Q: How does a binder grip a surface where greasy valine and tryptophan side chains lie among charged carboxylates, which are costly to bury without a partner? That is the problem at this site on the ribosomal silencing factor RsfS from Flavobacteriales.

The target sequence is: MTLKDTIVEGYLEGKAKDVICLDLRNIDGAVSDFFIIAHGDSATHVEGINRSIYKKCVNALNEKPWHEEGKGNSEWILMDYVNVVAHIFYKEKRGFYNIEDLWGDAPREEFNITENA

The starting binder, a nanobody, is: EVQLVESGGGLVQPGGSLTLSCAASGFTSSDYINAWYRQAPGKKRELVAYIPDDGSTNNMDSVKGRFTISRDNAKNSVYLQMNSLRAEDTAVYYCAKRMAYSGLLGILVRNYWGQGTLVTVSS

The two are predicted to dock like this:
Amino acid sequence: MTLKDTIVEGYLEGKAKDVICLDLRNIDGAVSDFFIIAHGDSATHVEGINRSIYKKCVNALNEKPWHEEGKGNSEWILMDYVNVVAHIFYKEKRGFYNIEDLWGDAPREEFNITENA
Amino acid sequence: EVQLVESGGGLVQPGGSLTLSCAASGFTSSDYINAWYRQAPGKKRELVAYIPDDGSTNNMDSVKGRFTISRDNAKNSVYLQMNSLRAEDTAVYYCAKRMAYSGLLGILVRNYWGQGTLVTVSS
Repeated sequence: MTLKDTIVEGYLEGKAKDVICLDLRNIDGAVSDFFIIAHGDSATHVEGINRSIYKKCVNALNEKPWHEEGKGNSEWILMDYVNVVAHIFYKEKRGFYNIEDLWGDAPREEFNITENA
Repeated sequence: EVQLVESGGGLVQPGGSLTLSCAASGFTSSDYINAWYRQAPGKKRELVAYIPDDGSTNNMDSVKGRFTISRDNAKNSVYLQMNSLRAEDTAVYYCAKRMAYSGLLGILVRNYWGQGTLVTVSS
């Protein structure tokens, strides 16, 4: 199971909303291979998604993020795993920053947890 | 200004070994991660191994146990020792260097790439 897939599982186990994966491998200037983006409905939910991803990656792959930002601020947490960057937004901040539009030409995959329960 | 130069690629038989080198110049910060990526013909690039400035090393599952990333700070160089090579390891290998992604400064964060060095594993 790849790091990308493991991170997606962490989002889904954390009940993250509207999980998408952007494939940046053919995009000039991209910093990583994948961005994974979702939101939580509250500060506690955003923090819970962060912990779910972290725990899943450690338990399944013994992988830790190289860098994390925003953990004291539950509006936007990012976890930099080098070839994957995981983004967790508070729902109202996701549209404000709208980083998905910056990479709008990238192939995207969407995940629906209601069908995978 | 900043520059990464790979060397050490070539033709090798299955089971053989190669050492790739990446010489860096013009970088003034210690916050960079060094990585090796590869891209096989007709395939998308993939991360092979990386080493942050703290010296911890990480190899991806496809090469775990066969490839070793290392660093010589005195020479500003990063190495990839490749052992037990297989035909599936045939690719152009790139070294890369970047800072941690920052949400507010993310548009300014970029990978710096070398030109690539070809590794061909063939009988």

A: It has to match both shape and charge. All structures and outcomes here are computed predictions, with no laboratory measurement behind them. Numbering runs sequentially along each chain, without an antibody scheme. Each variant is compared with its parent, the best design so far.

Q: The binder's Pro52 rests on target Trp66, and its Val109 on target Val31. In CDR3, Arg98 pairs with target Asp80 and hydrogen bonds to the backbone of Val31 and Val82, while Asn111 grazes target Ala30 and Val31. Does Pro52Val/Arg98Met/Val109Phe/Asn111Tyr disrupt association?

A: Yes, predicted association is severely disrupted, and no reliable pose emerges. Methionine cannot form arginine's salt bridge, a plausible cause, though any of the changes could contribute.

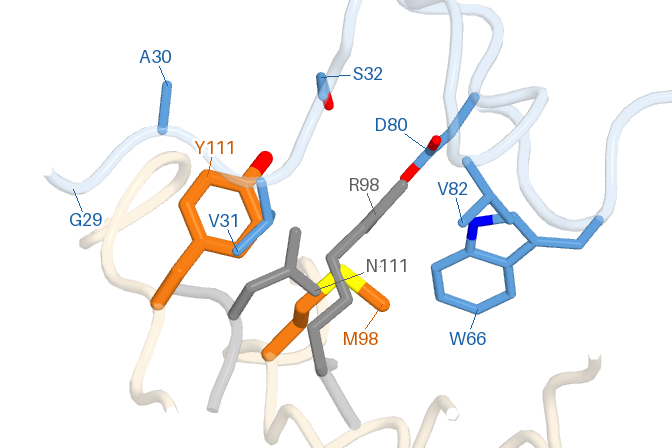
Arg98Met and Asn111Tyr near target Ala30, Val31 and Asp80, with old side chains gray, new ones orange and target residues blue. Each close-up shows one of several predicted models, with close polar atoms joined by dashes; some don't hold up in repeat predictions, and the text doesn't count them.

Q: Ile33, in the binder's CDR1, lies against target Trp66 and Val82, and Arg110 brushes target Val31. What consequence does Ile33Val/Arg98Tyr/Arg110Val have for binding?

A: Predicted binding becomes much weaker, with no dependable placement. Valine may leave a gap at position 33, and tyrosine offers target Asp80 no positive charge.

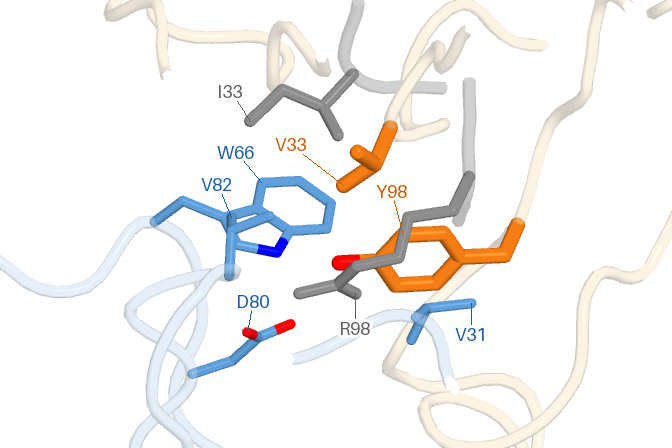
Arg98Tyr and Ile33Val beside target Val31, Trp66, Asp80 and Val82.

Q: Hypothetically, would Ile33Tyr/Val109Pro/Asn111Ala, at positions facing target Trp66, Val82 and Val31, make binding worse or better?

A: Worse, as modelled, and the pose is uncertain. Binder Arg98 remains, so it is not sufficient by itself. Tyrosine may crowd its neighbours, or proline may bend CDR3 unfavorably.

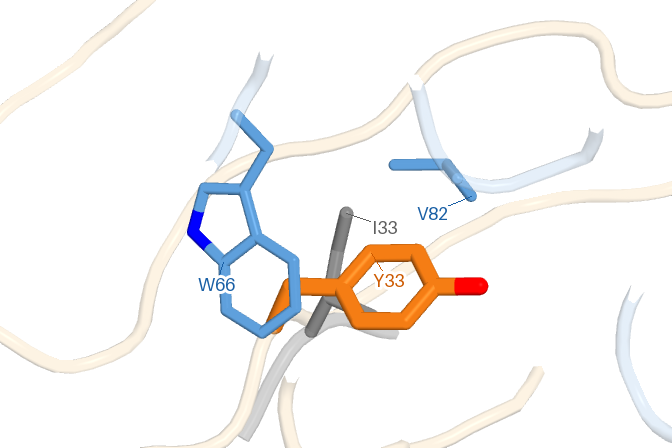
Ile33Tyr with target Trp66 and Val82.

Q: Binder Asn111 only skims target Ala30 and Val31. Any binding benefit from Asn111Gln?

A: Yes, a predicted benefit, and this becomes the parent. Glutamine also reaches target Gly29, though its contacts remain light. The extra methylene may bring the amide nearer the loop, but such faint contacts explain little.

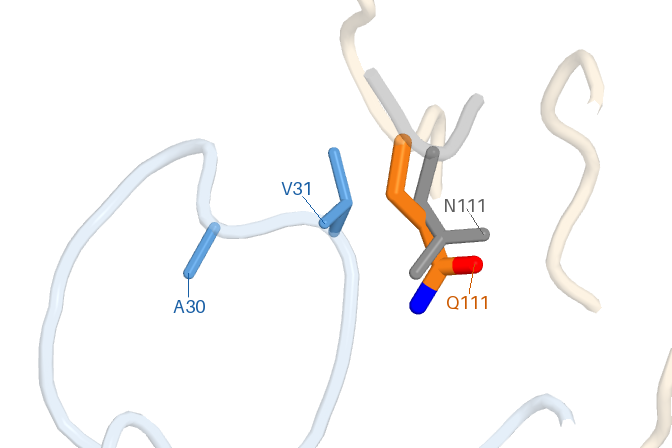
Asn111Gln next to target Ala30 and Val31.

Q: The binder's Met99 grazes target Trp66, and Ala100 sits against target Trp66 and His67. Does Ile33Tyr/Arg98Ala/Met99Pro/Ala100Glu disrupt association?

A: Yes, severely in the prediction, which finds no convincing pose. Removing arginine while adding glutamate probably suits this acidic region poorly, and proline could distort the loop.

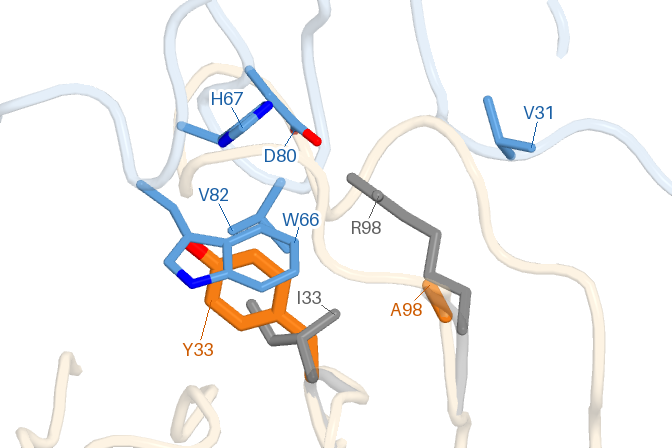
Arg98Ala and Ile33Tyr, overlaid on the parent's pose, near target Trp66, Asp80 and Val82.

Q: Binder Ser102 hydrogen bonds to target Glu69, and binder Ile107 just reaches the target's Leu102. What does Arg98Gly/Ser102Phe/Ile107Val do to binding?

A: Computed binding becomes far weaker, leaving the geometry unresolved. Neither glycine nor phenylalanine has a side chain that can partner a carboxylate, which may account for the loss.

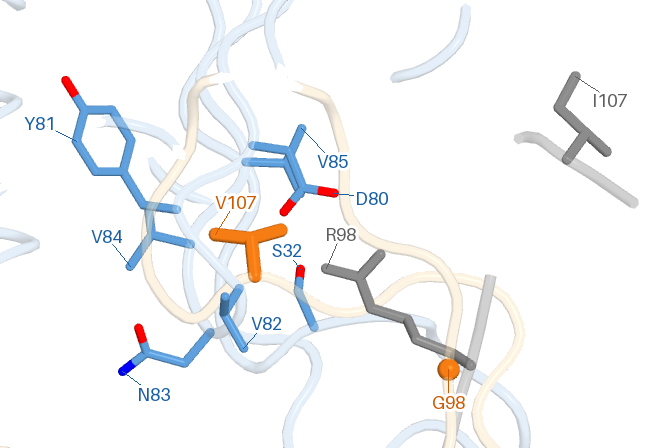
Ile107Val and Arg98Gly, placed on the parent's pose, with target Asp80, Val82 and Val85.

Q: Binder Asp31 has no steady partner, Ile33 covers target Trp66 and Val82, and Gln111 skims the target's Gly29 loop. Would Asp31Asn/Ile33Asn/Gln111Ala make binding worse or better?

A: Much worse, by prediction, with no trustworthy pose. A polar amide at position 33 seems a poor match for the hydrophobic patch, although its effect is not isolated.

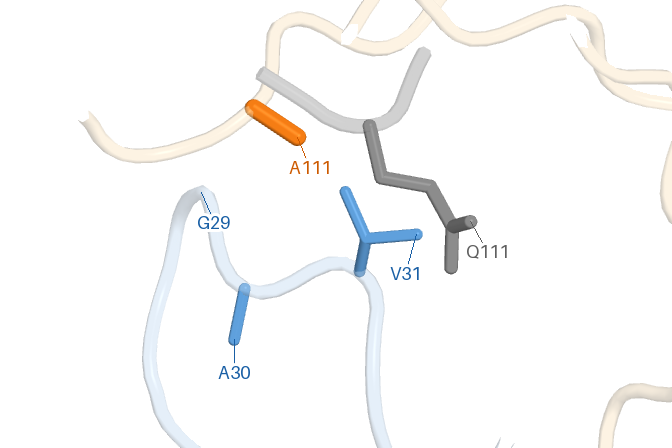
Gln111Ala beside target Gly29, Ala30 and Val31.

Q: In the starting pose, binder Tyr101 nestles among target Val31, Phe35, Leu78, Val85 and His87. The parent's Arg110 and Gln111 brush the target's Gly29 loop. Any benefit from Tyr101Asp/Arg110Ile/Gln111Met?

A: None. It is a large predicted liability. Binder Met111 meets target Val31, but Ile110 has no steady contact, Asp101 lies near target Glu69, and Arg98 loses its bond to target Val82. Trading aromatic packing for charge repulsion is a likely cost.

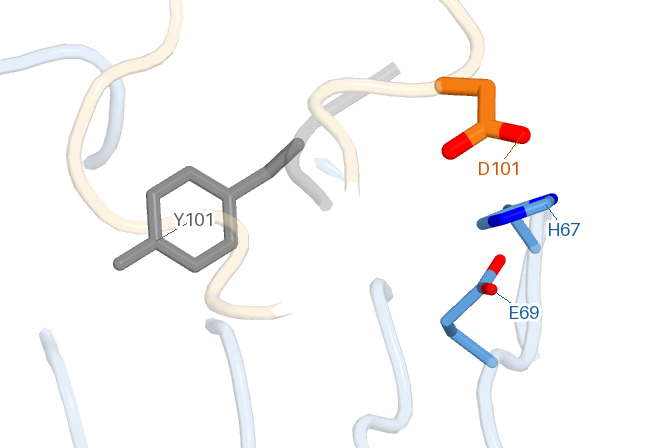
Tyr101Asp near target His67 and Glu69, with the parent overlaid on the new pose.

Q: Binder Tyr50, in CDR2, shares target Val82 with Ile33, while Ser102 bonds to target Glu69 and Gln111 grazes the target's loop. Does Ile33Leu/Tyr50Trp/Ser102Leu/Gln111Leu disrupt association?

A: No, predicted association is promoted, and this is the new parent. Trp50 spans target Trp66 and Val82, Leu33 keeps only Val82, and binder Leu102 lies against target Asp80. Leu111 rests on target Val31 and bonds backbone to backbone with Gly29. Binder Ala100 gains a backbone hydrogen bond to target Trp66, and Tyr101 reaches target Trp66 and His67, though Arg98 lets go of target Val31 and Val82. Broader nonpolar coverage may explain the gain, but the credit belongs to the set.

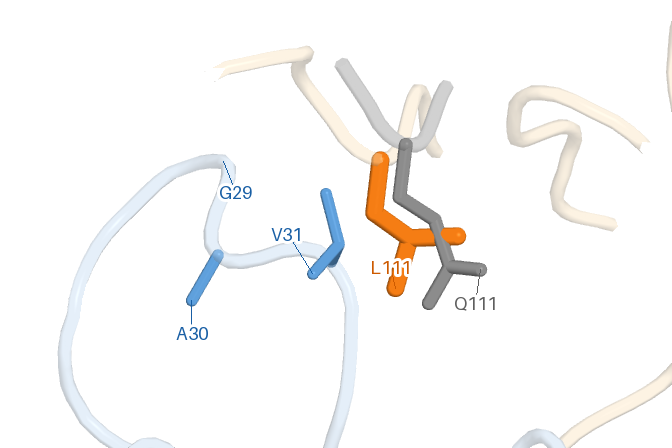
Gln111Leu with target Gly29, Ala30 and Val31.

Q: Binder Arg110 now forms a salt bridge with target Asp28, while Gly106 and Val109 lightly touch target Val31. What consequence does Gly106Tyr/Val109Lys/Arg110Gly have?

A: Modelled binding becomes much weaker. None of the new residues holds a steady contact. Binder Leu104 also leaves target Glu69 and Leu78, and framework Arg45 stops packing against target Arg25. The lost charge pair and a reshaped CDR3 could both matter.

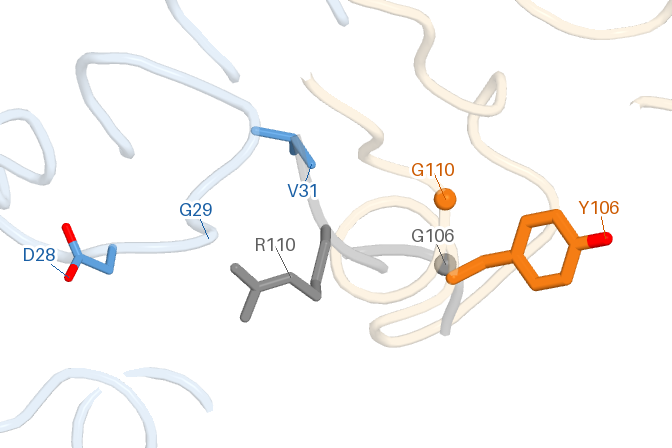
Gly106Tyr and Arg110Gly near target Asp28, Gly29 and Val31.

Q: Binder Leu111 leans on target Val31 and bonds to the Gly29 backbone. Hypothetically, would Leu111Gln make binding worse or better?

A: Far worse in the prediction, with no settled pose. This parent may depend on leucine's packing. Since glutamine beats asparagine in the starting design, the penalty need not reflect a general dislike of glutamine.

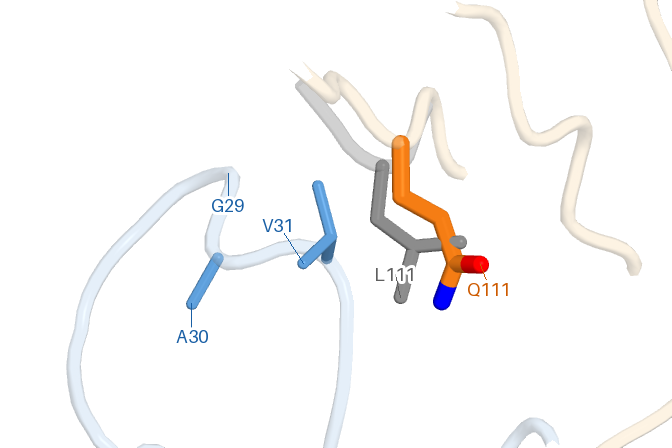
Leu111Gln, superimposed on the parent's pose, beside target Gly29, Ala30 and Val31.

Q: Binder Leu33 touches target Val82, and Leu104 covers target Glu69, Trp76 and Leu78. Val109 grazes the target's loop, where Arg110 pairs with target Asp28. Any benefit from Leu33Phe/Leu104Val/Val109Ile/Arg110Leu?

A: None, it is a major computed liability. The pose shifts, with Phe33 on target Trp66 and Val82, and Ile109 on target Val31, Leu78 and Val85. Binder Val104 and Leu110 lack steady partners, Arg45 loses its salt bridge to target Asp33, and Trp50 leaves target Val82. The new packing apparently cannot repay those losses.

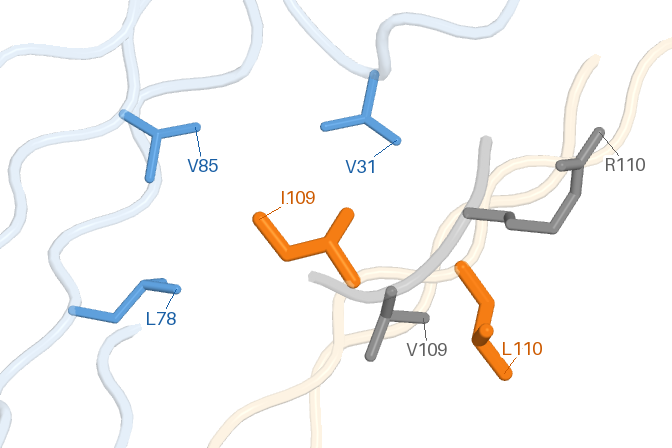
Val109Ile and Arg110Leu near target Val31, Leu78 and Val85, with the parent overlaid on the new pose.

Q: Binder Trp50 and Pro52 both meet target Trp66, and binder Leu102 meets target Asp80. Does Trp50Tyr/Pro52Leu/Leu102Phe disrupt association?

A: Yes, predicted association is greatly disrupted, and the binder cannot be placed reliably. A smaller ring and the loss of proline's rigidity may loosen CDR2, while phenylalanine may fit poorly in CDR3.

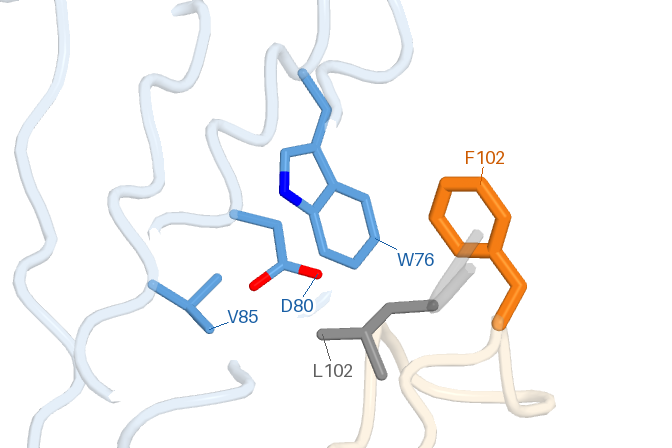
Binder Leu102Phe, laid over the parent's pose, near target Trp76, Asp80 and Val85.

Q: Binder Arg98 still has its salt bridge to target Asp80. What consequence does Arg98Ser alone have?

A: Predicted binding becomes far weaker, without a credible pose. This change isolates the arginine's importance. Serine is short and neutral, so it probably leaves the carboxylate without a partner.

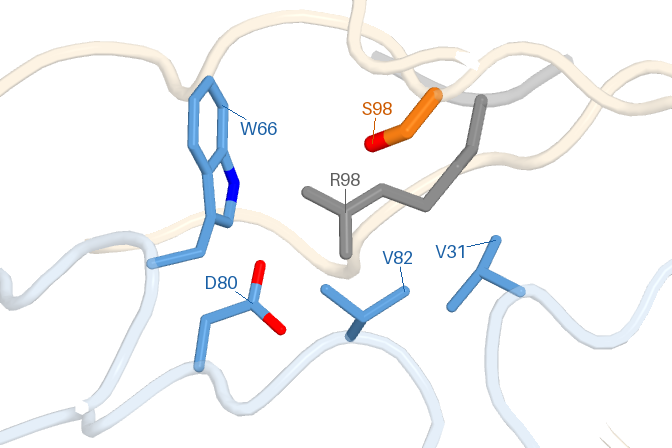
Arg98Ser with target Val31, Trp66, Asp80 and Val82.

Q: Binder Leu33 contacts target Val82, Asn58 has no steady contact, and Leu111 holds target Gly29 and Val31. Would Leu33Ile/Asn58Arg/Leu111Gln make binding worse or better?

A: Better in the prediction, and it becomes the parent. Ile33 reaches both target Trp66 and Val82, and Arg58 brushes that tryptophan. Gln111 keeps leucine's contacts and adds a hydrogen bond to the target's Ala30 backbone. Binder Arg45 and Arg98 gain bonds to the backbone of target Arg25 and Val82 respectively, while Leu104 leaves target Glu69 and Leu78. Because Leu111Gln alone is so harmful, its companions presumably help seat the binder where the amide is useful.

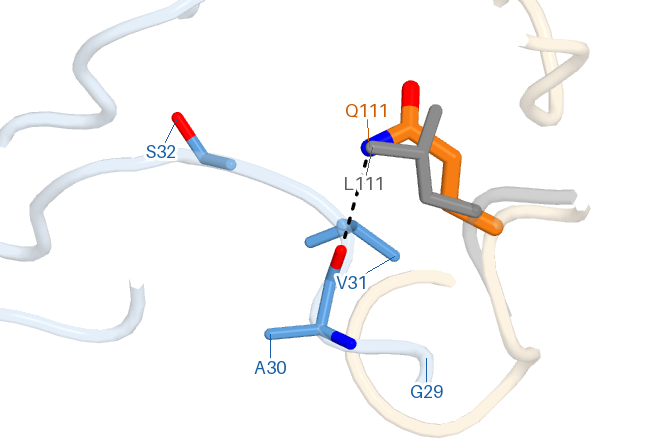
Leu111Gln alongside target Gly29, Ala30, Val31 and Ser32.

Q: Binder Trp50 covers target Trp66 and Val82, Arg98 engages target Val31, Asp80 and Val82, and Leu104 rests on target Trp76. Any binding benefit from Trp50Leu/Arg98Trp/Leu104Trp?

A: None. It is a severe predicted liability, with no well-defined pose. Tryptophan at 98 cannot replace the salt bridge, which is a likely cause. Leucine may also cover less at 50, and a bulky ring may crowd position 104, but these effects cannot be separated.

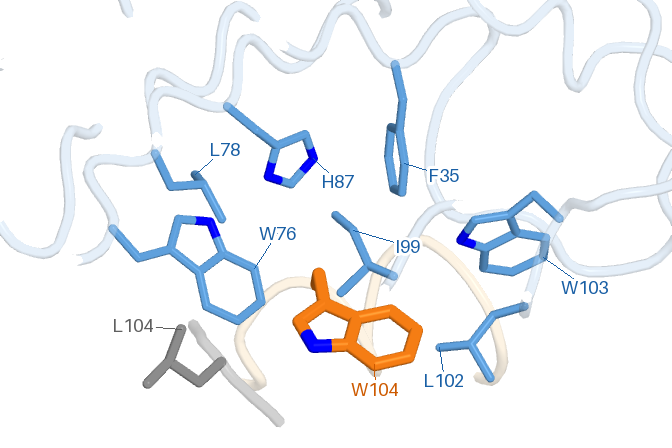
Leu104Trp, overlaid on the parent's pose, near target Phe35, Trp76, Leu78 and His87.

Q: Which design ranks best overall?

A: The parent produced by Leu33Ile/Asn58Arg/Leu111Gln, with far better predicted binding than the start. Relative to the start it carries Tyr50Trp/Asn58Arg/Ser102Leu/Asn111Gln, and its sequence is: EVQLVESGGGLVQPGGSLTLSCAASGFTSSDYINAWYRQAPGKKRELVAWIPDDGSTRNMDSVKGRFTISRDNAKNSVYLQMNSLRAEDTAVYYCAKRMAYLGLLGILVRQYWGQGTLVTVSS

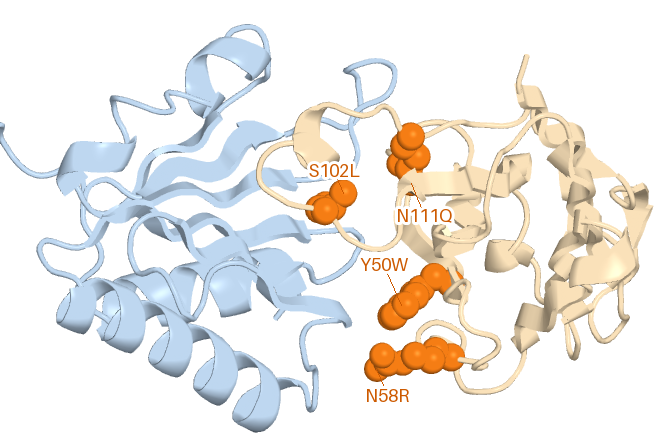
The final complex, with the target pale blue, the binder pale orange and side chains that differ from the start as orange spheres.

Q: So what does this target want from a binder?

A: The predictions most clearly favor arginine at binder position 98, opposite target Asp80. Every variant replacing it fares far worse. They also favor nonpolar cover for target Trp66 and Val82, supplied by binder Ile33, Leu47, Trp50, Pro52 and Tyr101. In CDR3, binder Leu102 meets target Val31 and Asp80, while Leu104 and Ile107 cover the patch around target Trp76. Support for these comes from modelled contacts and grouped changes, so their individual weights are uncertain.

Along the target's Asp28 to Val31 loop, the predictions favor binder Arg110 for its charge, and glutamine or leucine at 111, depending on the residues elsewhere. They argue against acidic side chains at binder positions 100 and 101, polar ones at 33, new prolines in CDR3, and extra hydrophobic contact gained at the expense of a salt bridge.